# Minibinder variants against a putative lipoprotein from Orrella dioscoreae

The target is a putative lipoprotein from Orrella dioscoreae.

Target sequence: MRRLLPTLARCLASLAVLTLAACSTTGHNFDESALGTLTPGQSTLFDAKVALGGQPADIYSQGDGTSLARWAFKVSFVTDGLYHRKEAMLLFGPDGRLIRLVDTNNILLEPWQRQKLLGTGAYN

Starting minibinder: GPEDEYYAAELARRFVRRLEAEGPGVEGLRERLSILEEMLNNNTFFYSPKYTEEQARRAIELMIDYLRRELAERQ

The predicted pose of the binder on its target:
Amino acid sequence: MRRLLPTLARCLASLAVLTLAACSTTGHNFDESALGTLTPGQSTLFDAKVALGGQPADIYSQGDGTSLARWAFKVSFVTDGLYHRKEAMLLFGPDGRLIRLVDTNNILLEPWQRQKLLGTGAYN
Amino acid sequence: GPEDEYYAAELARRFVRRLEAEGPGVEGLRERLSILEEMLNNNTFFYSPKYTEEQARRAIELMIDYLRRELAERQ
Repeated sequence: MRRLLPTLARCLASLAVLTLAACSTTGHNFDESALGTLTPGQSTLFDAKVALGGQPADIYSQGDGTSLARWAFKVSFVTDGLYHRKEAMLLFGPDGRLIRLVDTNNILLEPWQRQKLLGTGAYN
Repeated sequence: GPEDEYYAAELARRFVRRLEAEGPGVEGLRERLSILEEMLNNNTFFYSPKYTEEQARRAIELMIDYLRRELAERQ
């Protein structure tokens, strides 16, 4: 038991440091540039997690068997001075394959990338 | 101009003070550098209305320079 106390204190201290970092950040950063590598009808939720490099902040199951997965990240560099945030929402079918990009916030996509991700509503 | 440099330096000093208080390691510094570089390249930064876009952009450049120096010193 005593040997666990230093480990627990170390974990609590690490959590405190992560909490302080979390006060400057919300969610997990993700590589939004990898959105263009996803292919509706083919890419899975697992493929999206790997490509974007992070877990979605939320996954909402819908009544028709589809799922909405939301990636969101915010970081403040200077309180009341300078920050960044971004969001991407992807719709997955009951088979786990990407139907389409639903929405983005503050993410730069080339028109052809956006067309590819938004122009497909069918499974394959 | 000279006003832009003054206010950009102010914003960058606030960044440095916060960074020193947080005390991130090398990996934390690299992550912040990467985000700042992407924000500048993609024009995806948000800033307080007391600054202009040019001042914020210049501040980001100063922050990037600071982080690059810090990372170089730790190698």

Nothing here is measured in an experiment: all structures and effects on binding are computational predictions.

## Helices 1 and 2 along the target's strands

Mutating binder Ile35 to Glu, in helix 2, gives a large predicted loss. Ile35 packs against target Phe73, Val75, Phe77 and His84, whereas the variant has no reliable bound pose. A charged group is probably costly to bury on this largely hydrophobic patch.

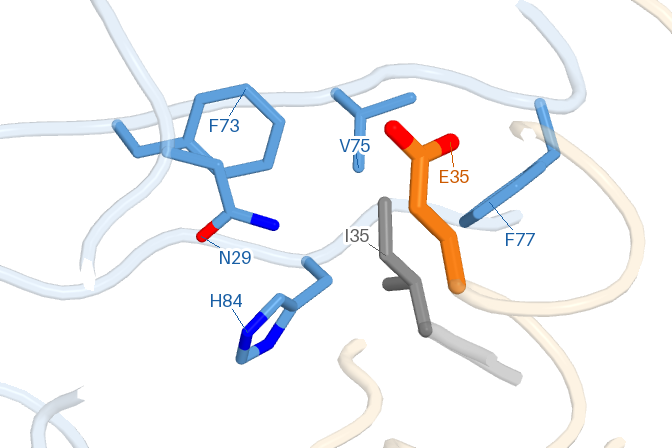
Binder Ile35 to Glu near target Phe73, Val75, Phe77 and His84, with the old side chain gray, the new one orange and target residues blue. Dashes in these pictures mark polar contacts in a single prediction; the description keeps to bonds found in a majority of the models.

With Glu22 to Phe in binder helix 1, computed binding holds level. Glu22 only grazes target Ser24, and the ring finds no lasting partner, so little is given up or added.

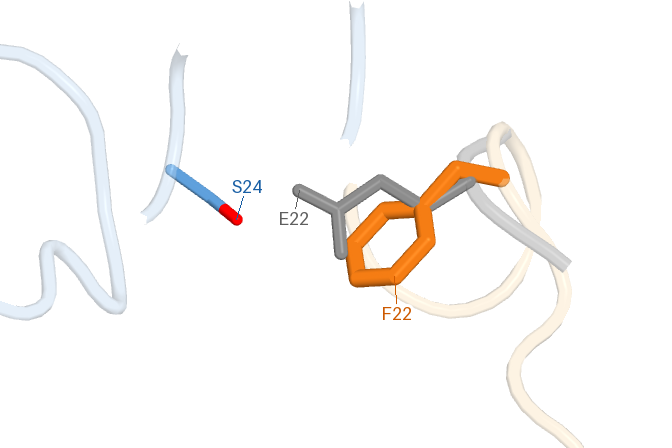
Binder Glu22 to Phe beside target Ser24.

Arg14 to Lys, also in helix 1, is neutral in the calculation. Lys keeps the packing on target Val78 but drops the hydrogen bond to the backbone of target Thr79, suggesting that this bond is dispensable.

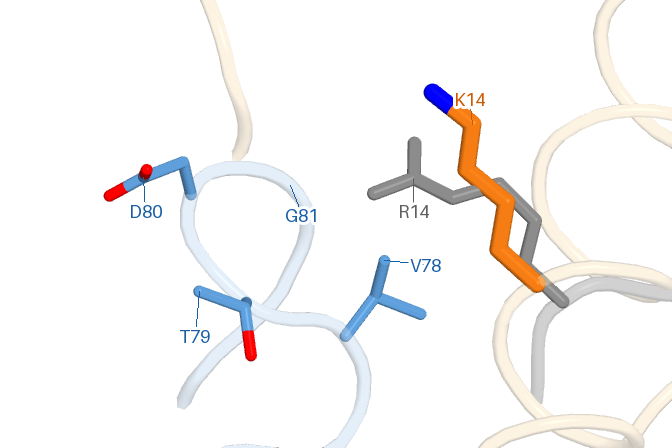
Binder Arg14 to Lys near target Val78 and Thr79.

## The binder loop and neighboring helices

Phe46 to Ala, in the loop after binder helix 2, is disfavored by the calculation. The backbone hydrogen bond and packing with target Tyr83 survive, but contact with target Asn106 disappears, and binder Phe45 leaves target Leu82. A methyl group appears too small to span this surface.

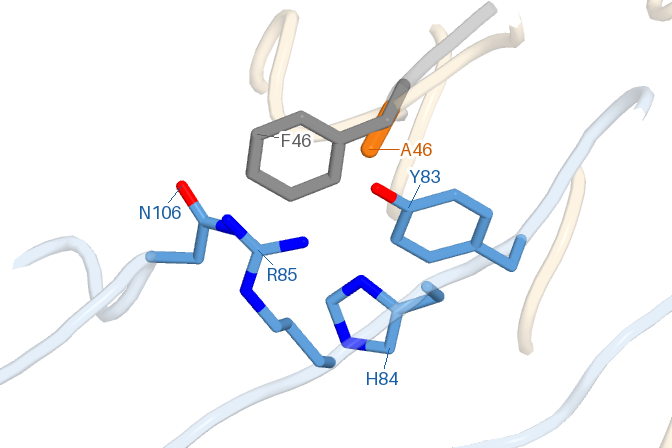
Binder Phe46 to Ala near target Tyr83 and Asn106.

Computed binding goes down when binder Arg14 changes to Asn. The short amide hardly reaches target Val78 and makes no bond to Thr79. Since Lys is tolerated without that bond, the likelier cause is losing the long aliphatic stem that lies against the valine.

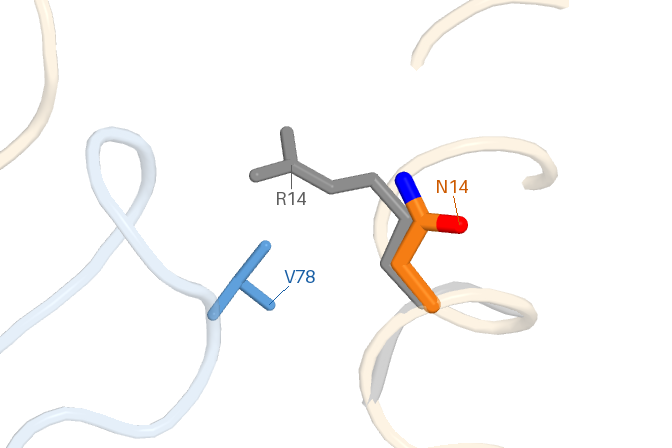
Binder Arg14 to Asn near target Val78, with the old binder laid onto the new pose.

Combining Ile35 to Asn with Asn42 to Met in helix 2 is strongly disfavored by the calculation. The original residues cover the target's Phe77 patch and Leu108, respectively; the variant cannot be placed with confidence. A polar residue at 35 is a plausible cause, given the Glu result, but the two mutations are not separated.

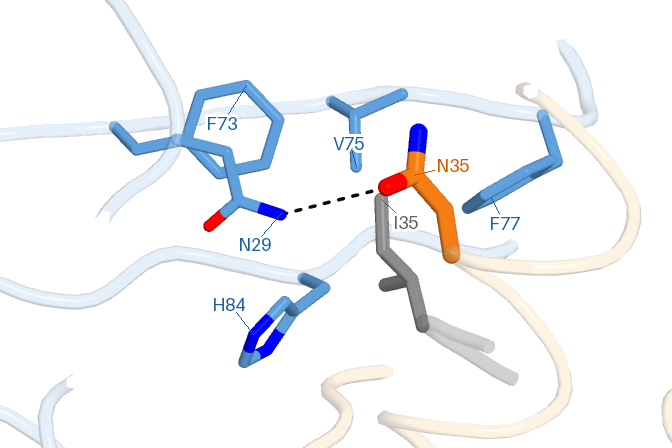
Binder Ile35 to Asn near target Phe73, Val75, Phe77 and His84.

Arg14 to Lys together with Met39 to Ser leaves predicted binding about the same. Lys14 again rests on target Val78. In helix 2, Ser39 trades packing on target Phe77 and His84 for a hydrogen bond to His84, while binder Arg32 gains one to target Ser24. The polar contacts may offset the lost packing.

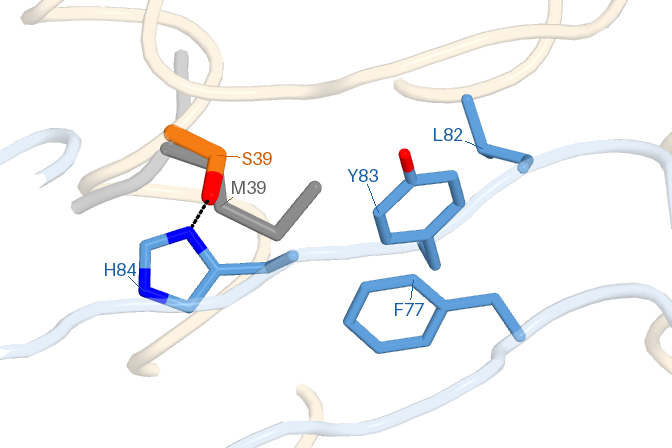
Binder Met39 to Ser near target Phe77 and His84.

Arg32 to Ser, in helix 2, produces no clear predicted change. Arg32 lies against target Phe77, while Ser only brushes it and target Ala22 and Cys23. Binder Arg18 loses side-chain hydrogen bonds to target Ser76 and Thr79, but binder Arg18, Pro24 and Met63 pick up packing on target Cys23, Ala22 and Phe77, respectively, perhaps in compensation.

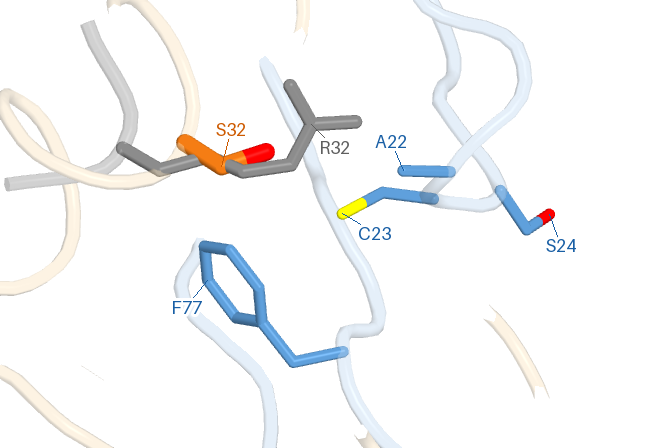
Binder Arg32 to Ser near target Ala22, Cys23 and Phe77.

A large predicted loss follows Phe15 to Ile with Arg18 to Phe, both in helix 1. In the current lead, still the starting design, Phe15 packs on target Phe77 and Arg18 hydrogen-bonds to target Ser76 and Thr79. The variant has no dependable pose, and either the missing ring at 15 or the missing polar group at 18 could be responsible.

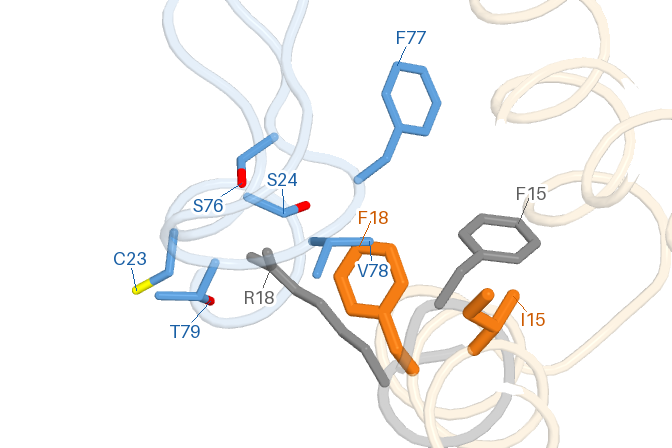
Binder Phe15 to Ile and Arg18 to Phe near target Ser76, Phe77 and Thr79, with the variant laid onto the earlier design's pose.

## The loop along target Gly81 and Tyr83

Phe46 to Asn with Ser48 to Phe gives a predicted gain, and this variant becomes the current lead. Asn46 keeps the backbone bond and packing with target Tyr83, and adds hydrogen bonds to target Asn106 and the Arg85 backbone. Phe48 retains the backbone bond to target Gly81 and now covers Asp80, Gly81 and Tyr83.

Elsewhere, binder Tyr51 reaches target Gly81 and binder Met63 reaches target Phe77, while binder Phe45 leaves target Leu82. An amide suits the polar partners at 46 and a ring adds surface at 48, but neither mutation can be credited alone.

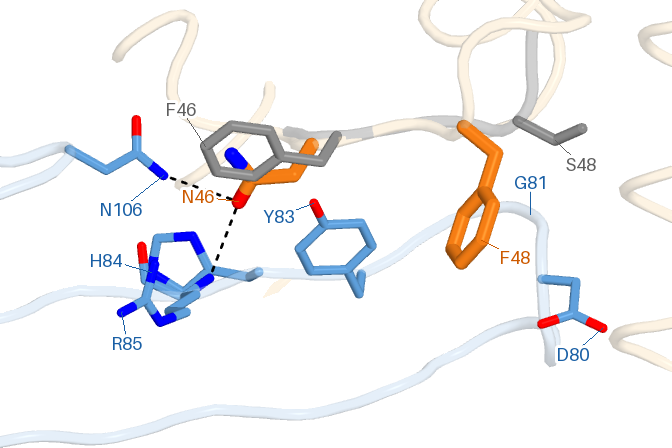
Binder Phe46 to Asn and Ser48 to Phe near target Asp80, Gly81, Tyr83, Arg85 and Asn106.

Changing the new Phe48 to Tyr makes no appreciable difference to computed binding. The ring keeps the same contacts with target Asp80, Gly81 and Tyr83, and its hydroxyl finds no bonding partner. Binder Arg32 regains packing on target Phe77 without evident benefit.

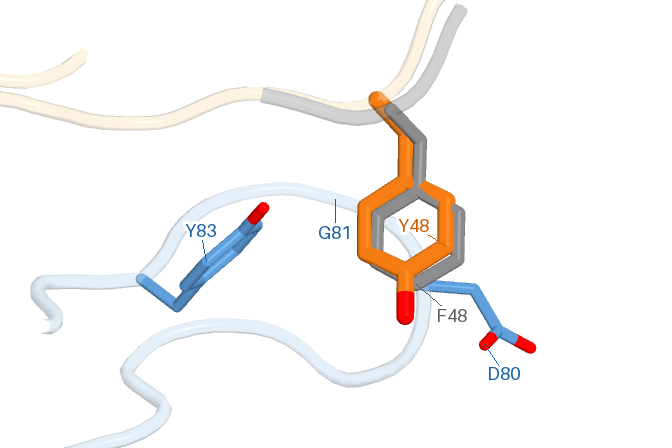
Binder Phe48 to Tyr near target Asp80, Gly81 and Tyr83.

## Helix 1 and the loop around target Val78 to Gly81

Computed binding goes up with Arg18 to Glu plus Glu38 to Ser, and both mutations are carried forward. Where Arg18 bonds to target Ser76, Glu18 packs on target Val78 and Thr79 and hydrogen-bonds to the threonine's backbone and side chain. A carboxylate is well suited to accepting such bonds. On target Phe77, binder Arg32 gains contact as Met63 loses it.

Position 38 in helix 2 has no steady contact before or after, although Glu38 sits near the like-charged target Glu32 in the starting design. The contacts point toward Glu18, but relief of repulsion could also contribute.

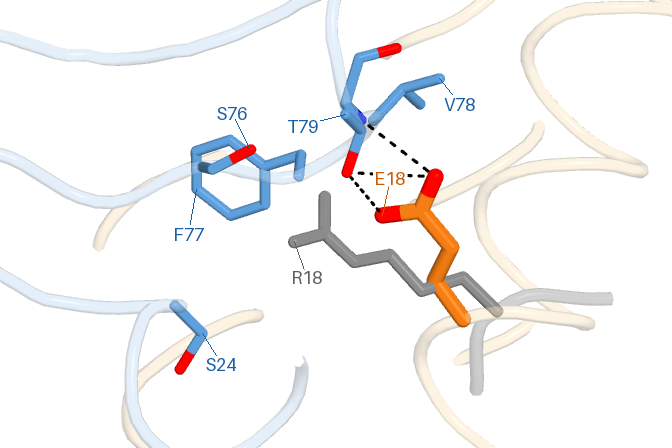
Binder Arg18 to Glu near target Ser76, Val78 and Thr79.

Arg14 to Trp with Phe48 to Gln sends computed binding sharply down. No trustworthy pose remains to compare with Arg14 on target Val78 and Thr79, or Phe48 on target Asp80, Gly81 and Tyr83. A bulky indole may fit poorly, and Gln may cover less than the ring, but their shares are unknown.

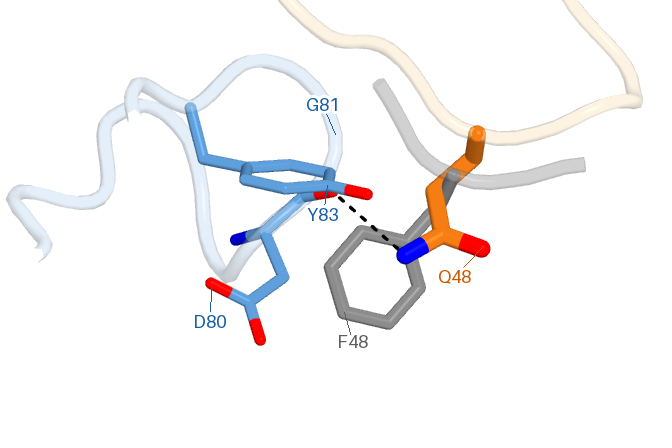
Binder Phe48 to Gln near target Asp80, Gly81 and Tyr83.

The calculation disfavors Glu22 to Asp paired with the loop mutation Tyr51 to Glu. In the current lead, Glu22 hydrogen-bonds to target Ser24; the shorter Asp merely skims target Ala21. Glu51 loses the tyrosine's packing on target Gly81. Binder Leu11 also leaves target Val78 and Gly81, and Phe48 loses its backbone bond, suggesting a wider loosening that cannot be assigned to either mutation.

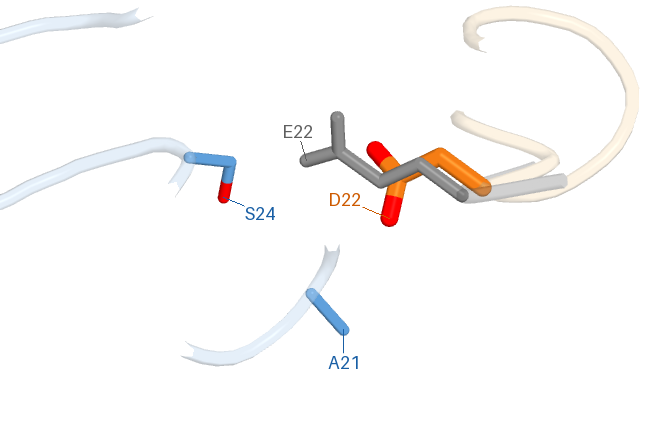
Binder Glu22 to Asp near target Ala21 and Ser24.

Leu11 to Tyr and Arg14 to His, both in helix 1, together bring a large predicted loss. Tyr11 keeps the packing on target Val78 and Gly81, adds Leu82 and hydrogen-bonds to the Gly81 backbone. His14 still touches target Val78 but loses the Thr79 bond, as the tolerated Lys does. These contacts do not explain the size of the drop.

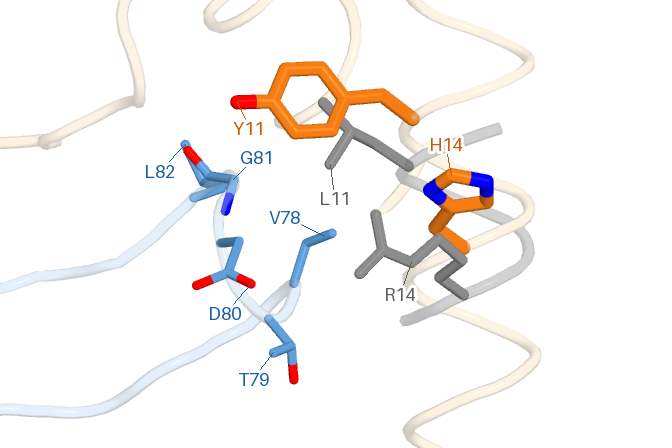
Binder Leu11 to Tyr and Arg14 to His near target Val78, Thr79, Gly81 and Leu82.

## Helix 2 and the loop around target His84

For Arg14 to Lys with Ile35 to Asn, the result is a predicted loss. Lys14 stays on target Val78, which binder Phe15 now also touches. Asn35 keeps only target Phe77, giving up Phe73, Val75 and His84, and binder Arg32 slips off Phe77. Because Lys14 is neutral in the starting design, lost hydrophobic coverage at 35 is the likelier cause.

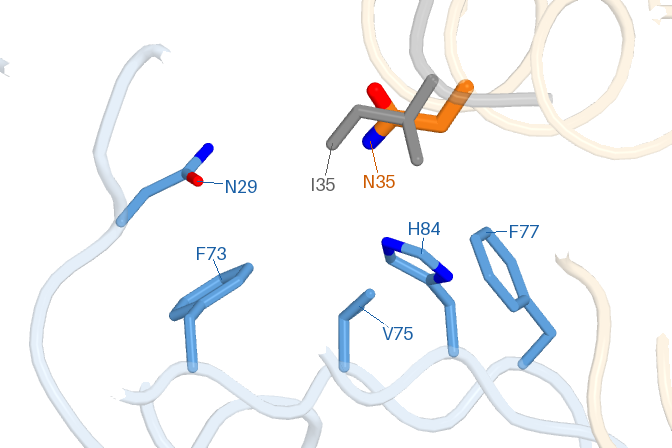
Binder Ile35 to Asn near target Phe73, Val75, Phe77 and His84.

Computed binding is essentially unchanged by Phe45 to Tyr with Phe48 to Met. Either ring at 45 makes only glancing contact with target Tyr83. Met48 loses Tyr83 but keeps the packing on target Asp80 and Gly81 and the backbone bond, so an aromatic ring seems optional here.

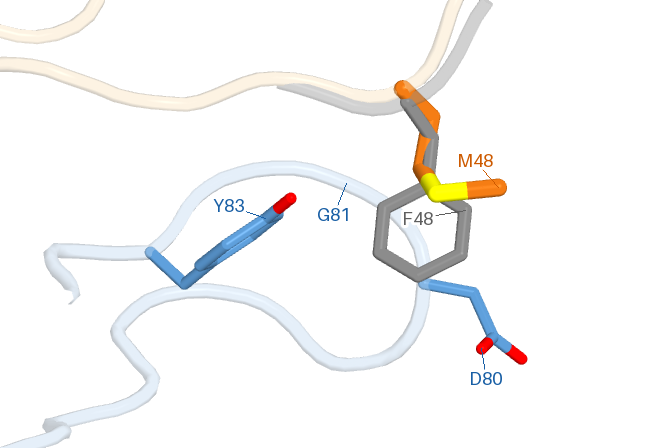
Binder Phe48 to Met near target Asp80, Gly81 and Tyr83.

Met39 to Asn is favored by the calculation and joins the current lead. Asn gives up target Phe77 but both packs on and hydrogen-bonds to target His84. Binder Met63 returns to Phe77, binder Leu11 shifts from target Gly81 to Leu82, and binder Ile60 leaves Leu82. Ser39 also bonds to His84, without a predicted gain in its earlier setting, so the advantage may lie in combining the bond with packing.

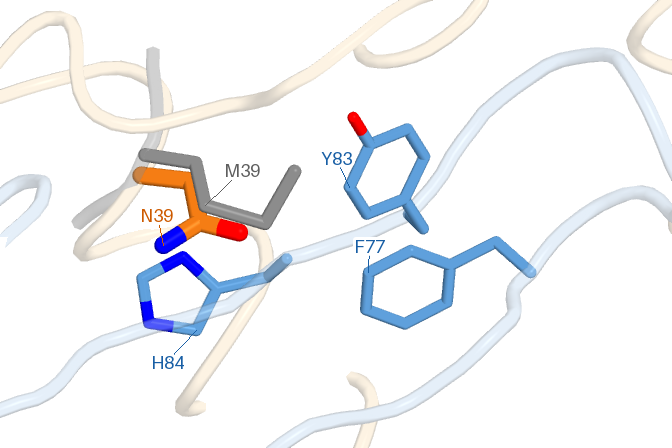
Binder Met39 to Asn near target Phe77 and His84.

With the loop mutation Thr44 to Ile, computed binding goes down. Ile still packs on target Asn106, but the hydrogen bonds involving backbone atoms that link Thr44 to target His84 and Asn106 are gone. A new bond between binder Glu31 and target Asn29 does not make up the difference. The larger, nonpolar side chain may unsettle the loop's alignment.

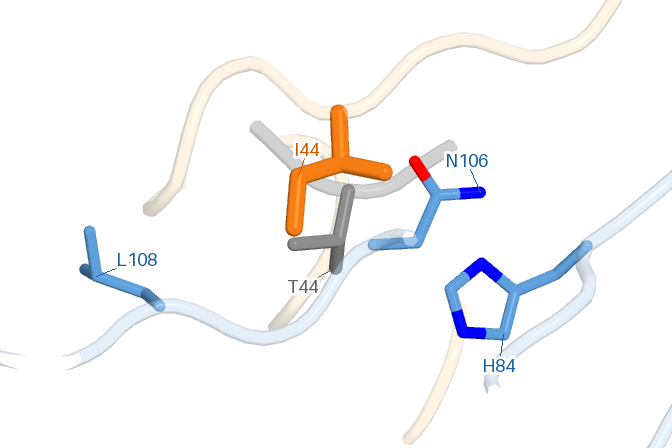
Binder Thr44 to Ile near target His84 and Asn106.

## What this target wants from a binder

The best design overall carries Arg18 to Glu, Glu38 to Ser, Met39 to Asn, Phe46 to Asn and Ser48 to Phe. It shows a large predicted gain over the start, with a confidently modelled interface.

Final minibinder: GPEDEYYAAELARRFVRELEAEGPGVEGLRERLSILESNLNNNTFNYFPKYTEEQARRAIELMIDYLRRELAERQ

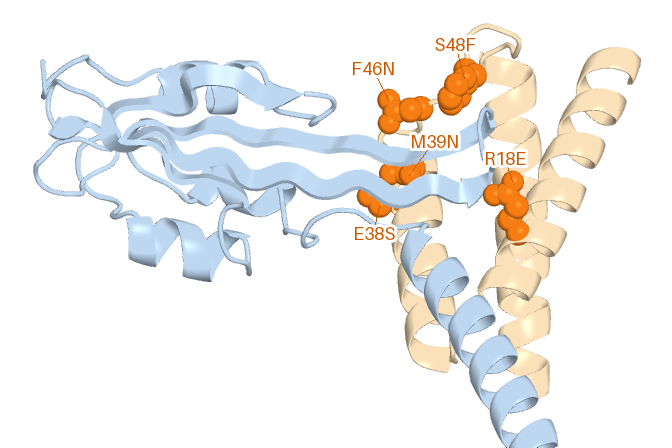
The final complex, with the target pale blue, the binder pale orange and side chains that differ from the start as orange spheres.

The predictions favor a hydrophobic center. Binder Ile35 covers target Phe73, Val75, Phe77 and His84, while binder Phe15, Leu36, Met63 and Arg32 surround Phe77. Binder Leu11 lies on target Val78 and Leu82, and position 14 does best with a long, flexible Arg or Lys against Val78.

Around this center, the calculations favor polar side chains with matching partners: binder Asn39 at target His84, Thr44 at His84 and Asn106, Asn46 at Arg85 and Asn106, and Glu18 at Thr79. The binder loop keeps its backbone bonds to target Tyr83 and Gly81, with Phe, Tyr or Met at 48 and Tyr51 alongside. Support for Glu18, Asn46 and Phe48 comes from paired mutations.

The predictions argue against a charged or polar residue at binder position 35, Asn at 14, Ala at 46 and Ile at 44. Rings at 14 are also suspect, though they are seen only in combination with other mutations.